# Designing a minibinder against an immunity 22 family protein

The target was an immunity 22 family protein from Priestia koreensis.

Target sequence: MEKQGVVSIWLGTFASTQLLDEYTFISYDEEDDIKAPFFQDFRIDLLDVDDDFMEKEKIEKPSSSLSELLEGVSYDDIIVPQLNSTHLKRSYNTIILLYNYDYKERLRSVGNVDFIAAVHYK

Starting binder sequence: RNKPPENLTPEELAGNQAVKDFFANARGLSDEELERRFQELLAKYPMERVQKKAKILLRVFRKKYRQ

Backbone model:
């Protein structure tokens, strides 16, 4: 659901930046083909998100440390401390952040992408 | 890294917010009133990025709420 001042955080594993870009892209075709793989997989309503407020990156060195994965994201000084007690059970090479969106679905994982947390960034 | 709205002008940010507000209040409109007010929204915010987002979201809105 849309929520000002909240960021929802996913981590994942992608072989390339191109594959991440394809996964997170929103494509509209006149033939009613709305293709938004990430949003459809996690049942995210496009009316509730501002896709200009997505932050995503494939990092070169995989990590199981949230502080390493999230280093340099917008508002990392506010976001990272809130996740100190969050334990990662595997390494990831990809971050996906949706600002002003509070992910409330029970579905936490699709393929190699896991929902981690929704936290305040303001 | 793709970061939130580093390359939007203040006018584009205002337009994007106006588009969100439009669809938040659109469910009760008739189809005729929806289309009329949508054209007013597009005329008010001629910027390509805002118009593109608005047109995309109109298709999403119609698919969800108009059968």
């Amino acid at each position: 659901m849309e929520k000002q001042g909240v960021v929802s955080i996913w981590l994942g594993t992608f072989a390339s930046t191109q594959l991440l870009d394809e996964y997170t892209f929103i494509s509209y075709d006149e033939e009613d083909d709305i293709k938004a793989p990430f949003f459809q997989d996690f049942r995210i309503d496009l009316l509730d998100v501002d896709d200009d407020f997505m932050e995503k990156e494939k990092i070169e060195k995989p990590s199981s440390s949230l502080s390493e994965l999230l280093e340099g994201v917008s508002y990392d000084d506010i976001i990272v401390p809130q996740l100190n007690s969050t334990h990662l059970k595997r390494s990831y090479n990809t971050i996906i952040l949706l600002y002003n969106y509070d992910y409330k679905e029970r579905l936490r994982s699709v393929g190699n992408v896991d929902f981690i947390a929704a936290v305040h960034y303001k | 890294r793709n970061k939130p709205p580093e390359n939007l002008t203040p006018e584009e940010l205002a337009g994007n917010q106006a588009v969100k507000d439009f669809f938040a209040n659109a469910r009760g409109l008739s189809d005729e009133e929806l289309e009329r007010r949508f054209q007013e929204l597009l005329a008010k915010y001629p910027m390509e990025r805002v118009q593109k987002k608005a047109k995309i979201l109109l298709r999403v809105f119609r698919k969800k709420y108009r059968q």

All structures and outcomes described here were predicted by computation, and none was measured in an experiment.

## Candidate 1: asparagine 2 to proline

Changing the binder's asparagine 2 to proline had a neutral predicted effect on binding. In the N-terminal loop, Asn2 had only grazed the target's Met54, Glu55 and Lys56, whereas proline rested against Glu55 and Glu57. Losses elsewhere, including the salt bridge from binder Lys53 to target Asp52, may have offset this. The starting design remained the template, meaning the best design so far, on which each candidate was built.

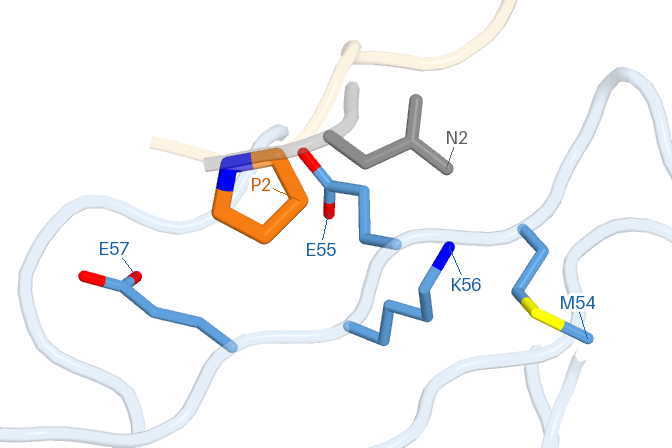
Asparagine 2 to proline near target Met54, Glu55, Lys56 and Glu57, with the old side chain gray, the new one orange and target residues blue. Only one of the repeated predictions is pictured each time, with dashes for its possible hydrogen bonds; a bond that most other predictions lack is treated as absent in the text.

## Candidate 2: proline 5 to glutamate, valine 60 to arginine

With proline 5 changed to glutamate and valine 60 to arginine, the complex was predicted to form less readily, and it could not be modelled reliably. In the template, the loop residue Pro5 lay against target Phe53, and Val60 in helix 3 met target Leu46 and Leu47. Both replacements put charge at nonpolar contacts, so either could have been responsible. Neither was kept.

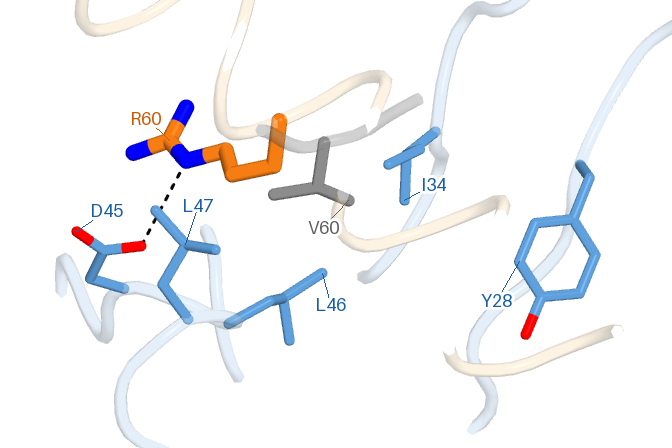
Valine 60 to arginine, with target Tyr28, Ile34, Asp45, Leu46 and Leu47.

## Candidate 3: phenylalanine 61 to leucine, lysine 63 to glycine

Given phenylalanine 61 to leucine and lysine 63 to glycine, the candidate was expected to fall short of the template in binding. Its placement was uncertain, and the pair was dropped. Phe61 had only brushed target Leu47 and Lys63 had no lasting partner, so the contacts explained little. Glycine tends to destabilize helices and may have loosened helix 3, which held both positions.

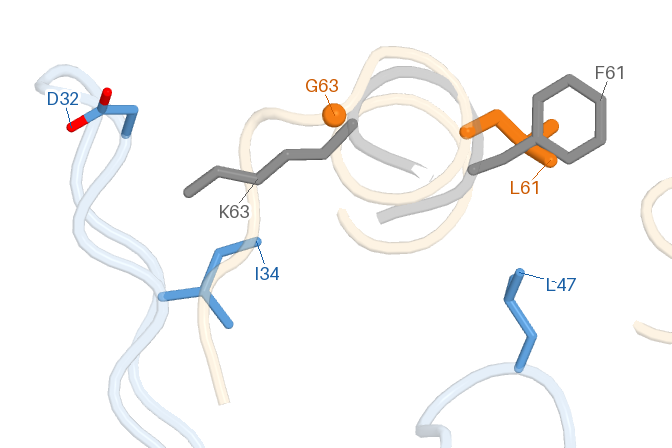
Lysine 63 to glycine and phenylalanine 61 to leucine, laid onto the template's pose, with target Asp32, Ile34 and Leu47.

## Candidate 4: asparagine 2 to threonine

For asparagine 2 to threonine, the predicted binding outlook was neutral. Thr2 settled against target Lys56 and formed a backbone-to-backbone hydrogen bond with it, while binder Leu8 lost contact with target Asp52. As with proline, a closer fit at this position brought no clear advantage, and the template stood.

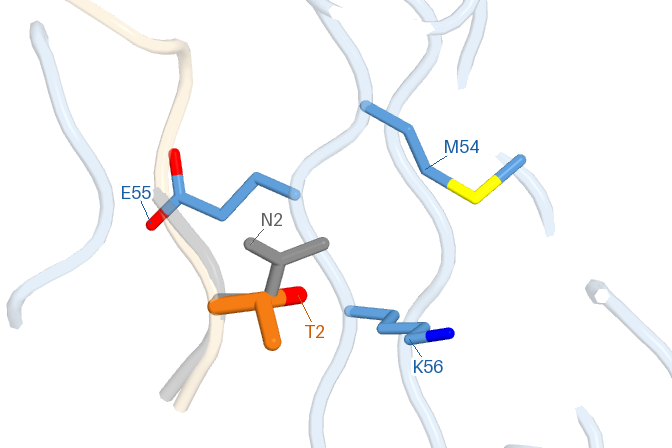
Asparagine 2 to threonine, beside target Met54, Glu55 and Lys56.

## Candidate 5: lysine 53 to valine, lysine 64 to histidine

When lysine 53 became valine and lysine 64 became histidine, the complex was expected to form less readily. No dependable binding arrangement emerged. These helix 3 lysines had made salt bridges, Lys53 with target Asp50, Asp51 and Asp52, and Lys64 with target Asp45. Valine is uncharged and histidine mostly so at neutral pH, so lost electrostatic attraction was a plausible cause. Both lysines stayed.

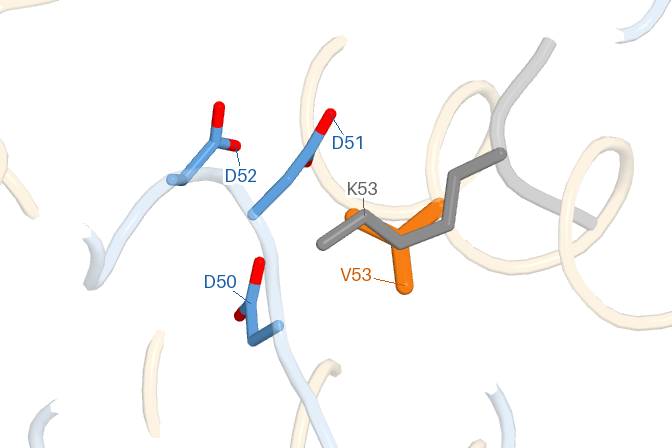
Lysine 53 to valine, with target Asp50, Asp51 and Asp52.

## Candidate 6: arginine 59 to glutamate, phenylalanine 61 to leucine

A candidate carrying arginine 59 to glutamate and phenylalanine 61 to leucine was predicted to bind less well than the template, and its position on the target was unresolved. Arg59 in helix 3 had leaned on target Tyr28 and hydrogen-bonded to the backbone of Asp29. That target loop is rich in acids and might repel glutamate. However, Leu61 had also appeared in an earlier unfavorable pair and could have contributed. Both replacements were discarded.

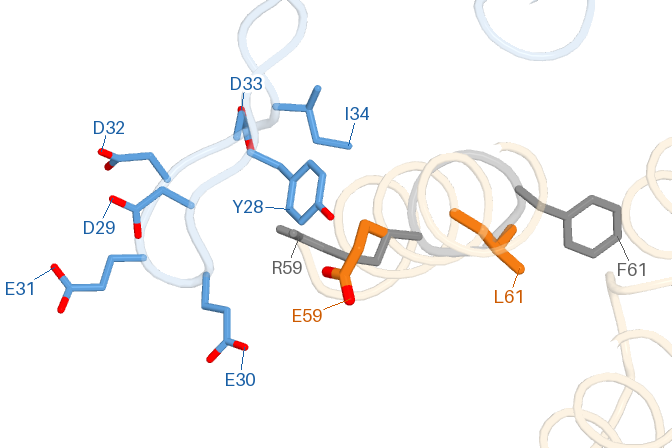
Arginine 59 to glutamate and phenylalanine 61 to leucine, with the target stretch from Tyr28 to Ile34.

## Candidate 7: lysine 20 to glutamate

The modelled binding outlook for lysine 20 to glutamate was negative, with no trustworthy structure for the complex. Lys20 in helix 1 had formed a salt bridge with target Glu2. Reversing the charge probably created repulsion there and with nearby target Asp48 and Asp50. The template was unchanged.

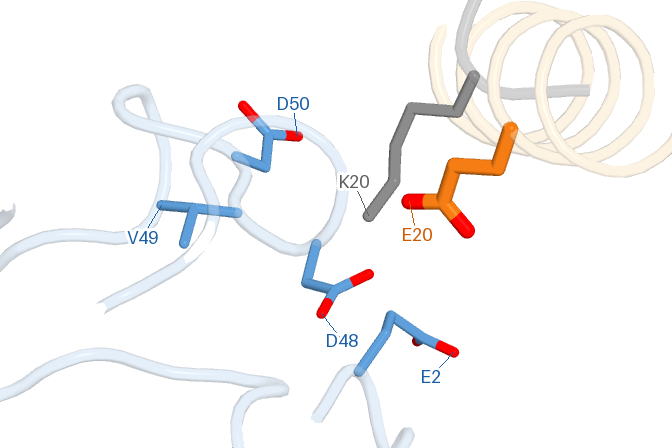
Lysine 20 to glutamate, near target Glu2, Asp48, Val49 and Asp50.

## Candidate 8: lysine 20 to asparagine, arginine 59 to lysine

With lysine 20 changed to asparagine and arginine 59 to lysine, the complex was predicted to form about as readily as before. Asn20 held target Glu2 through a hydrogen bond in place of the salt bridge. Lys59 bonded to the backbone of target Tyr28 and Asp29 and touched Ile34, while binder Asn16 switched from target Asp52 to Asp50. The pair was not adopted, but it suggested that position 20 did not need a positive charge.

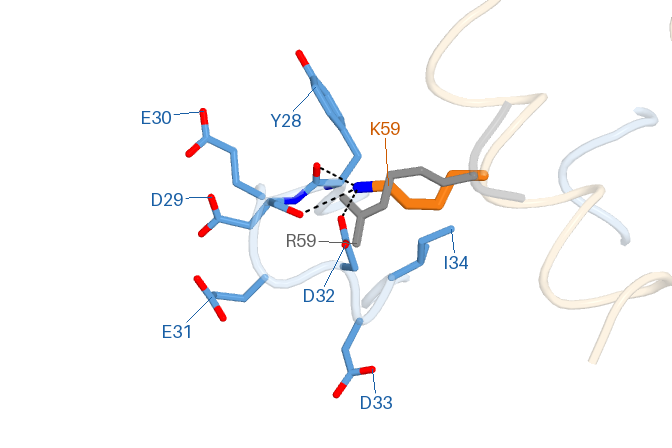
Arginine 59 to lysine, with the target stretch from Tyr28 to Ile34.

## Candidate 9: arginine 1 to lysine, lysine 3 to arginine

Given arginine 1 to lysine and lysine 3 to arginine, the candidate was expected to match the template in binding. Lys1 preserved the salt bridge to target Glu57 but lost arginine's links to Glu55 and the Gly72 backbone. Position 3 remained peripheral, just reaching target Ser74. Retaining both positive charges may have been sufficient in this loop. The template stayed in place.

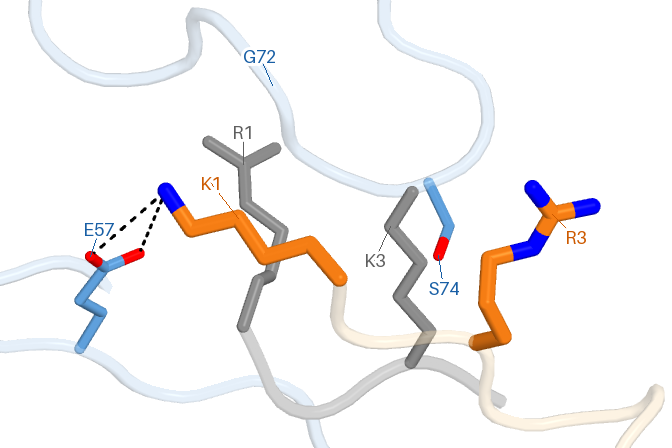
Arginine 1 to lysine and lysine 3 to arginine, with the old binder laid onto the new pose beside target Glu57, Gly72 and Ser74.

## Candidate 10: lysine 3 to threonine

For lysine 3 to threonine, the computed binding outlook was neutral. Lys3 had made only glancing contacts, including with target Glu55, Gly72 and Ser74, and Thr3 merely skimmed Met54. The charge here therefore seemed dispensable, although removing it offered no reason to change the template.

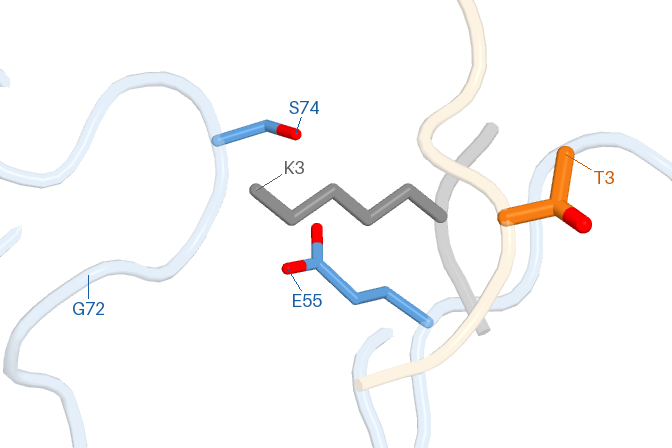
Lysine 3 to threonine, with target Glu55, Gly72 and Ser74.

## Candidate 11: lysine 64 to asparagine

When lysine 64 became asparagine, the complex was predicted to form less readily, and the binder could not be placed with confidence. Asparagine is shorter and neutral, so it could not reproduce the salt bridge to target Asp45. This lone replacement agreed with the earlier pair containing His64 and pointed to a need for a long, positive side chain. Lys64 was retained.

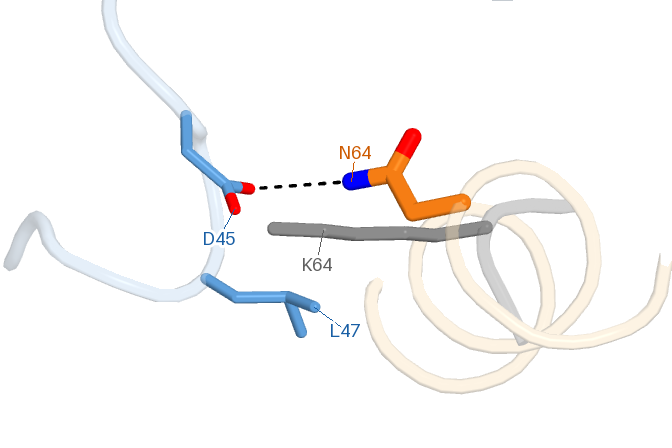
Lysine 64 to asparagine, with target Asp45 and Leu47.

## Candidate 12: proline 5 to glycine, isoleucine 56 to leucine

With proline 5 to glycine and isoleucine 56 to leucine, the candidate was expected to surpass the template in binding by a wide margin. Gly5 gave up proline's contact with target Phe53 and made a backbone-to-backbone hydrogen bond with Asp52. Unlike proline, glycine has an amide hydrogen to donate and allows a flexible backbone. In helix 3, Leu56 kept isoleucine's contact with target Tyr28 and also reached Ile34. Either change could have helped, and both entered the new template.

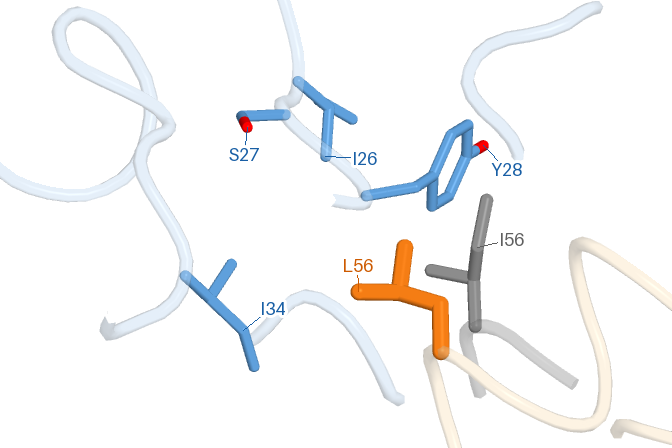
Isoleucine 56 to leucine, with target Ile26, Ser27, Tyr28 and Ile34.

## Candidate 13: lysine 20 to tyrosine

The predicted binding outlook for lysine 20 to tyrosine was positive. In the current template, Lys20 lay against target Asp50. Tyrosine covered Leu47 and Val49 as well, and hydrogen-bonded to the Val49 backbone, so its ring and hydroxyl appeared to suit this partly nonpolar surface. Binder Lys53 also gained a hydrogen bond to target Tyr28, and Arg59 changed backbone partners along the acidic loop. This candidate became the template.

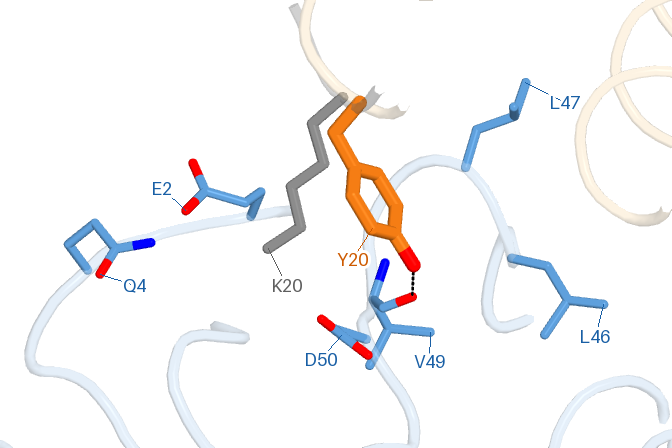
Lysine 20 to tyrosine, with target Glu2, Gln4, Leu46, Leu47, Val49 and Asp50.

## Candidate 14: asparagine 7 to glycine, glutamate 32 to alanine

With asparagine 7 changed to glycine and glutamate 32 to alanine, the complex was predicted to form more readily. Neither position touched the target consistently before or after, so contacts did not explain the gain. Glycine may have eased the N-terminal loop's conformation, while alanine may have steadied helix 2 or reduced repulsion from the acidic target. Both were carried forward.

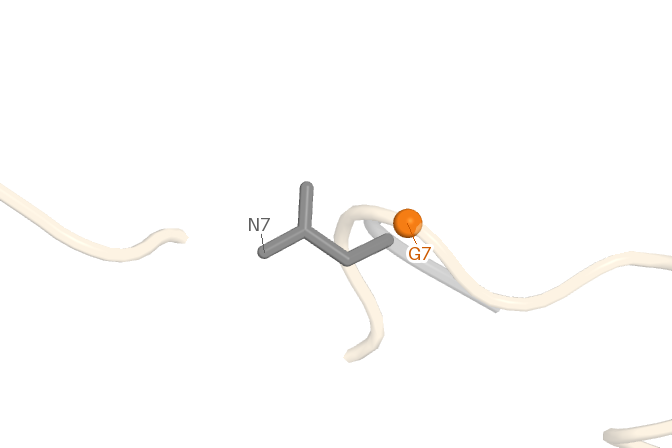
Asparagine 7 to glycine, with no target residue close enough to be drawn.

## Candidate 15: lysine 3 to histidine, phenylalanine 23 to isoleucine

Given lysine 3 to histidine and phenylalanine 23 to isoleucine, the candidate was expected to fall far short of the template in binding. His3 gained a hydrogen bond to target Ser74, but Ile23 in helix 1 scarcely reached target Leu47, which phenylalanine had pressed against. Binder Tyr20 also lost Leu47, Leu57 lost target Leu46, and Lys53 lost its bond to target Tyr28. Since position 3 had tolerated other replacements, loss of the Phe23 ring was the likelier cause, though it was not tested alone. The pair was rejected.

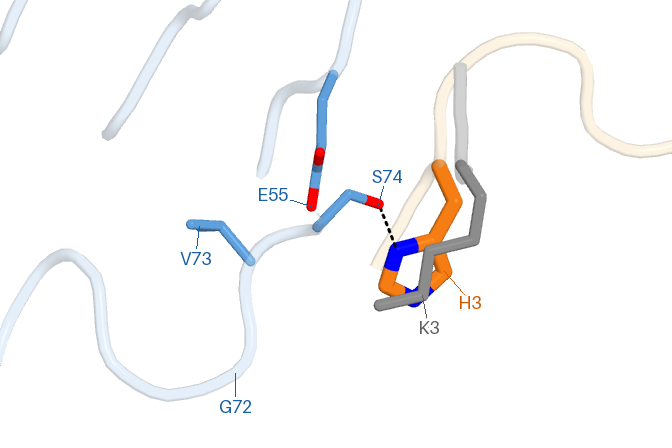
Lysine 3 to histidine, with target Glu55, Gly72, Val73 and Ser74.

## Candidate 16: lysine 52 to arginine

For lysine 52 to arginine, the modelled binding outlook was neutral. Lys52 in helix 3 had hardly met target Tyr28, whereas arginine lay against it and formed a salt bridge with Asp29. Exposed salt bridges often add little because they compete with water, which may have applied here. The template kept lysine.

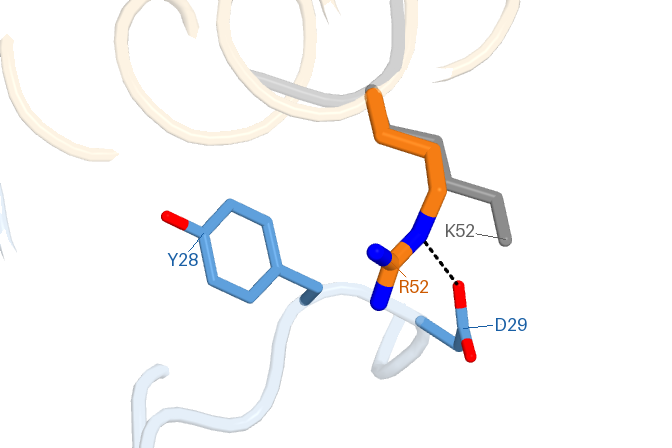
Lysine 52 to arginine, with target Tyr28 and Asp29.

## Candidate 17: tyrosine 20 to lysine

When tyrosine 20 was returned to lysine, the complex was predicted to form much less readily. Lysine made a salt bridge with target Asp50 but gave up the contacts with Leu47 and Val49, including the backbone hydrogen bond. Binder Lys53 again lost its bond to target Tyr28. The charge pair apparently could not make up for tyrosine's broader fit, and Tyr20 stayed.

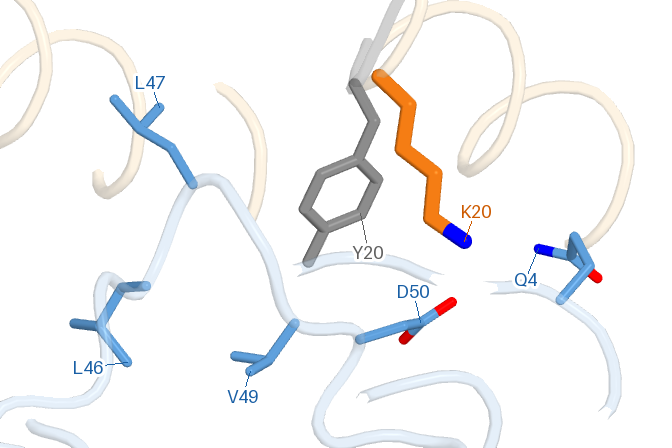
Tyrosine 20 to lysine, with target Gln4, Leu46, Leu47, Val49 and Asp50.

## The final design

The best design was candidate 14, which carried Gly5, Gly7, Tyr20, Ala32 and Leu56. It was predicted to bind far better than the starting design, with a confidently modelled interface.

Final binder sequence: RNKPGEGLTPEELAGNQAVYDFFANARGLSDAELERRFQELLAKYPMERVQKKAKLLLRVFRKKYRQ

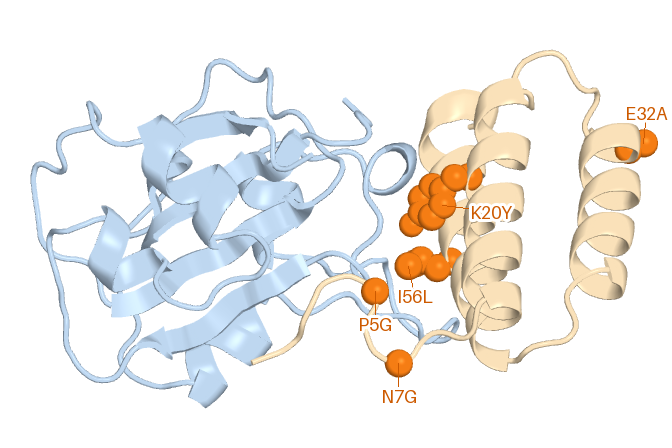
The whole final complex, with the target pale blue, the binder pale orange and the side chains that differ from the start as orange spheres.

## What this target wanted from a binder

The predictions favored nonpolar cover for target Leu46 and Leu47, supplied by binder Tyr20, Phe23, Leu57, Val60 and Phe61. Tyrosine at position 20 had the clearest support, having been tested in both directions. Leu56 against target Tyr28 and a backbone hydrogen bond from Gly5 to target Asp52 were favored as a pair, as were Gly7 and Ala32 away from the interface.

Around this patch, the models favored positive side chains facing the target's acids. Binder Lys64 paired with Asp45, Lys53 with Asp50 through Asp52, and Arg49 with Asp52, although only Lys64 was tested alone. Arginine or lysine served at positions 1 and 59, while extra contacts at positions 2 and 52 brought no clear predicted gain.

The predictions argued against glutamate at position 20 and against removing the charge of Lys64. Less certainly, because the replacements came in pairs, they disfavored charge at positions 5 and 60, glutamate at 59, valine at 53, glycine at 63, and smaller side chains in place of Phe23 or Phe61.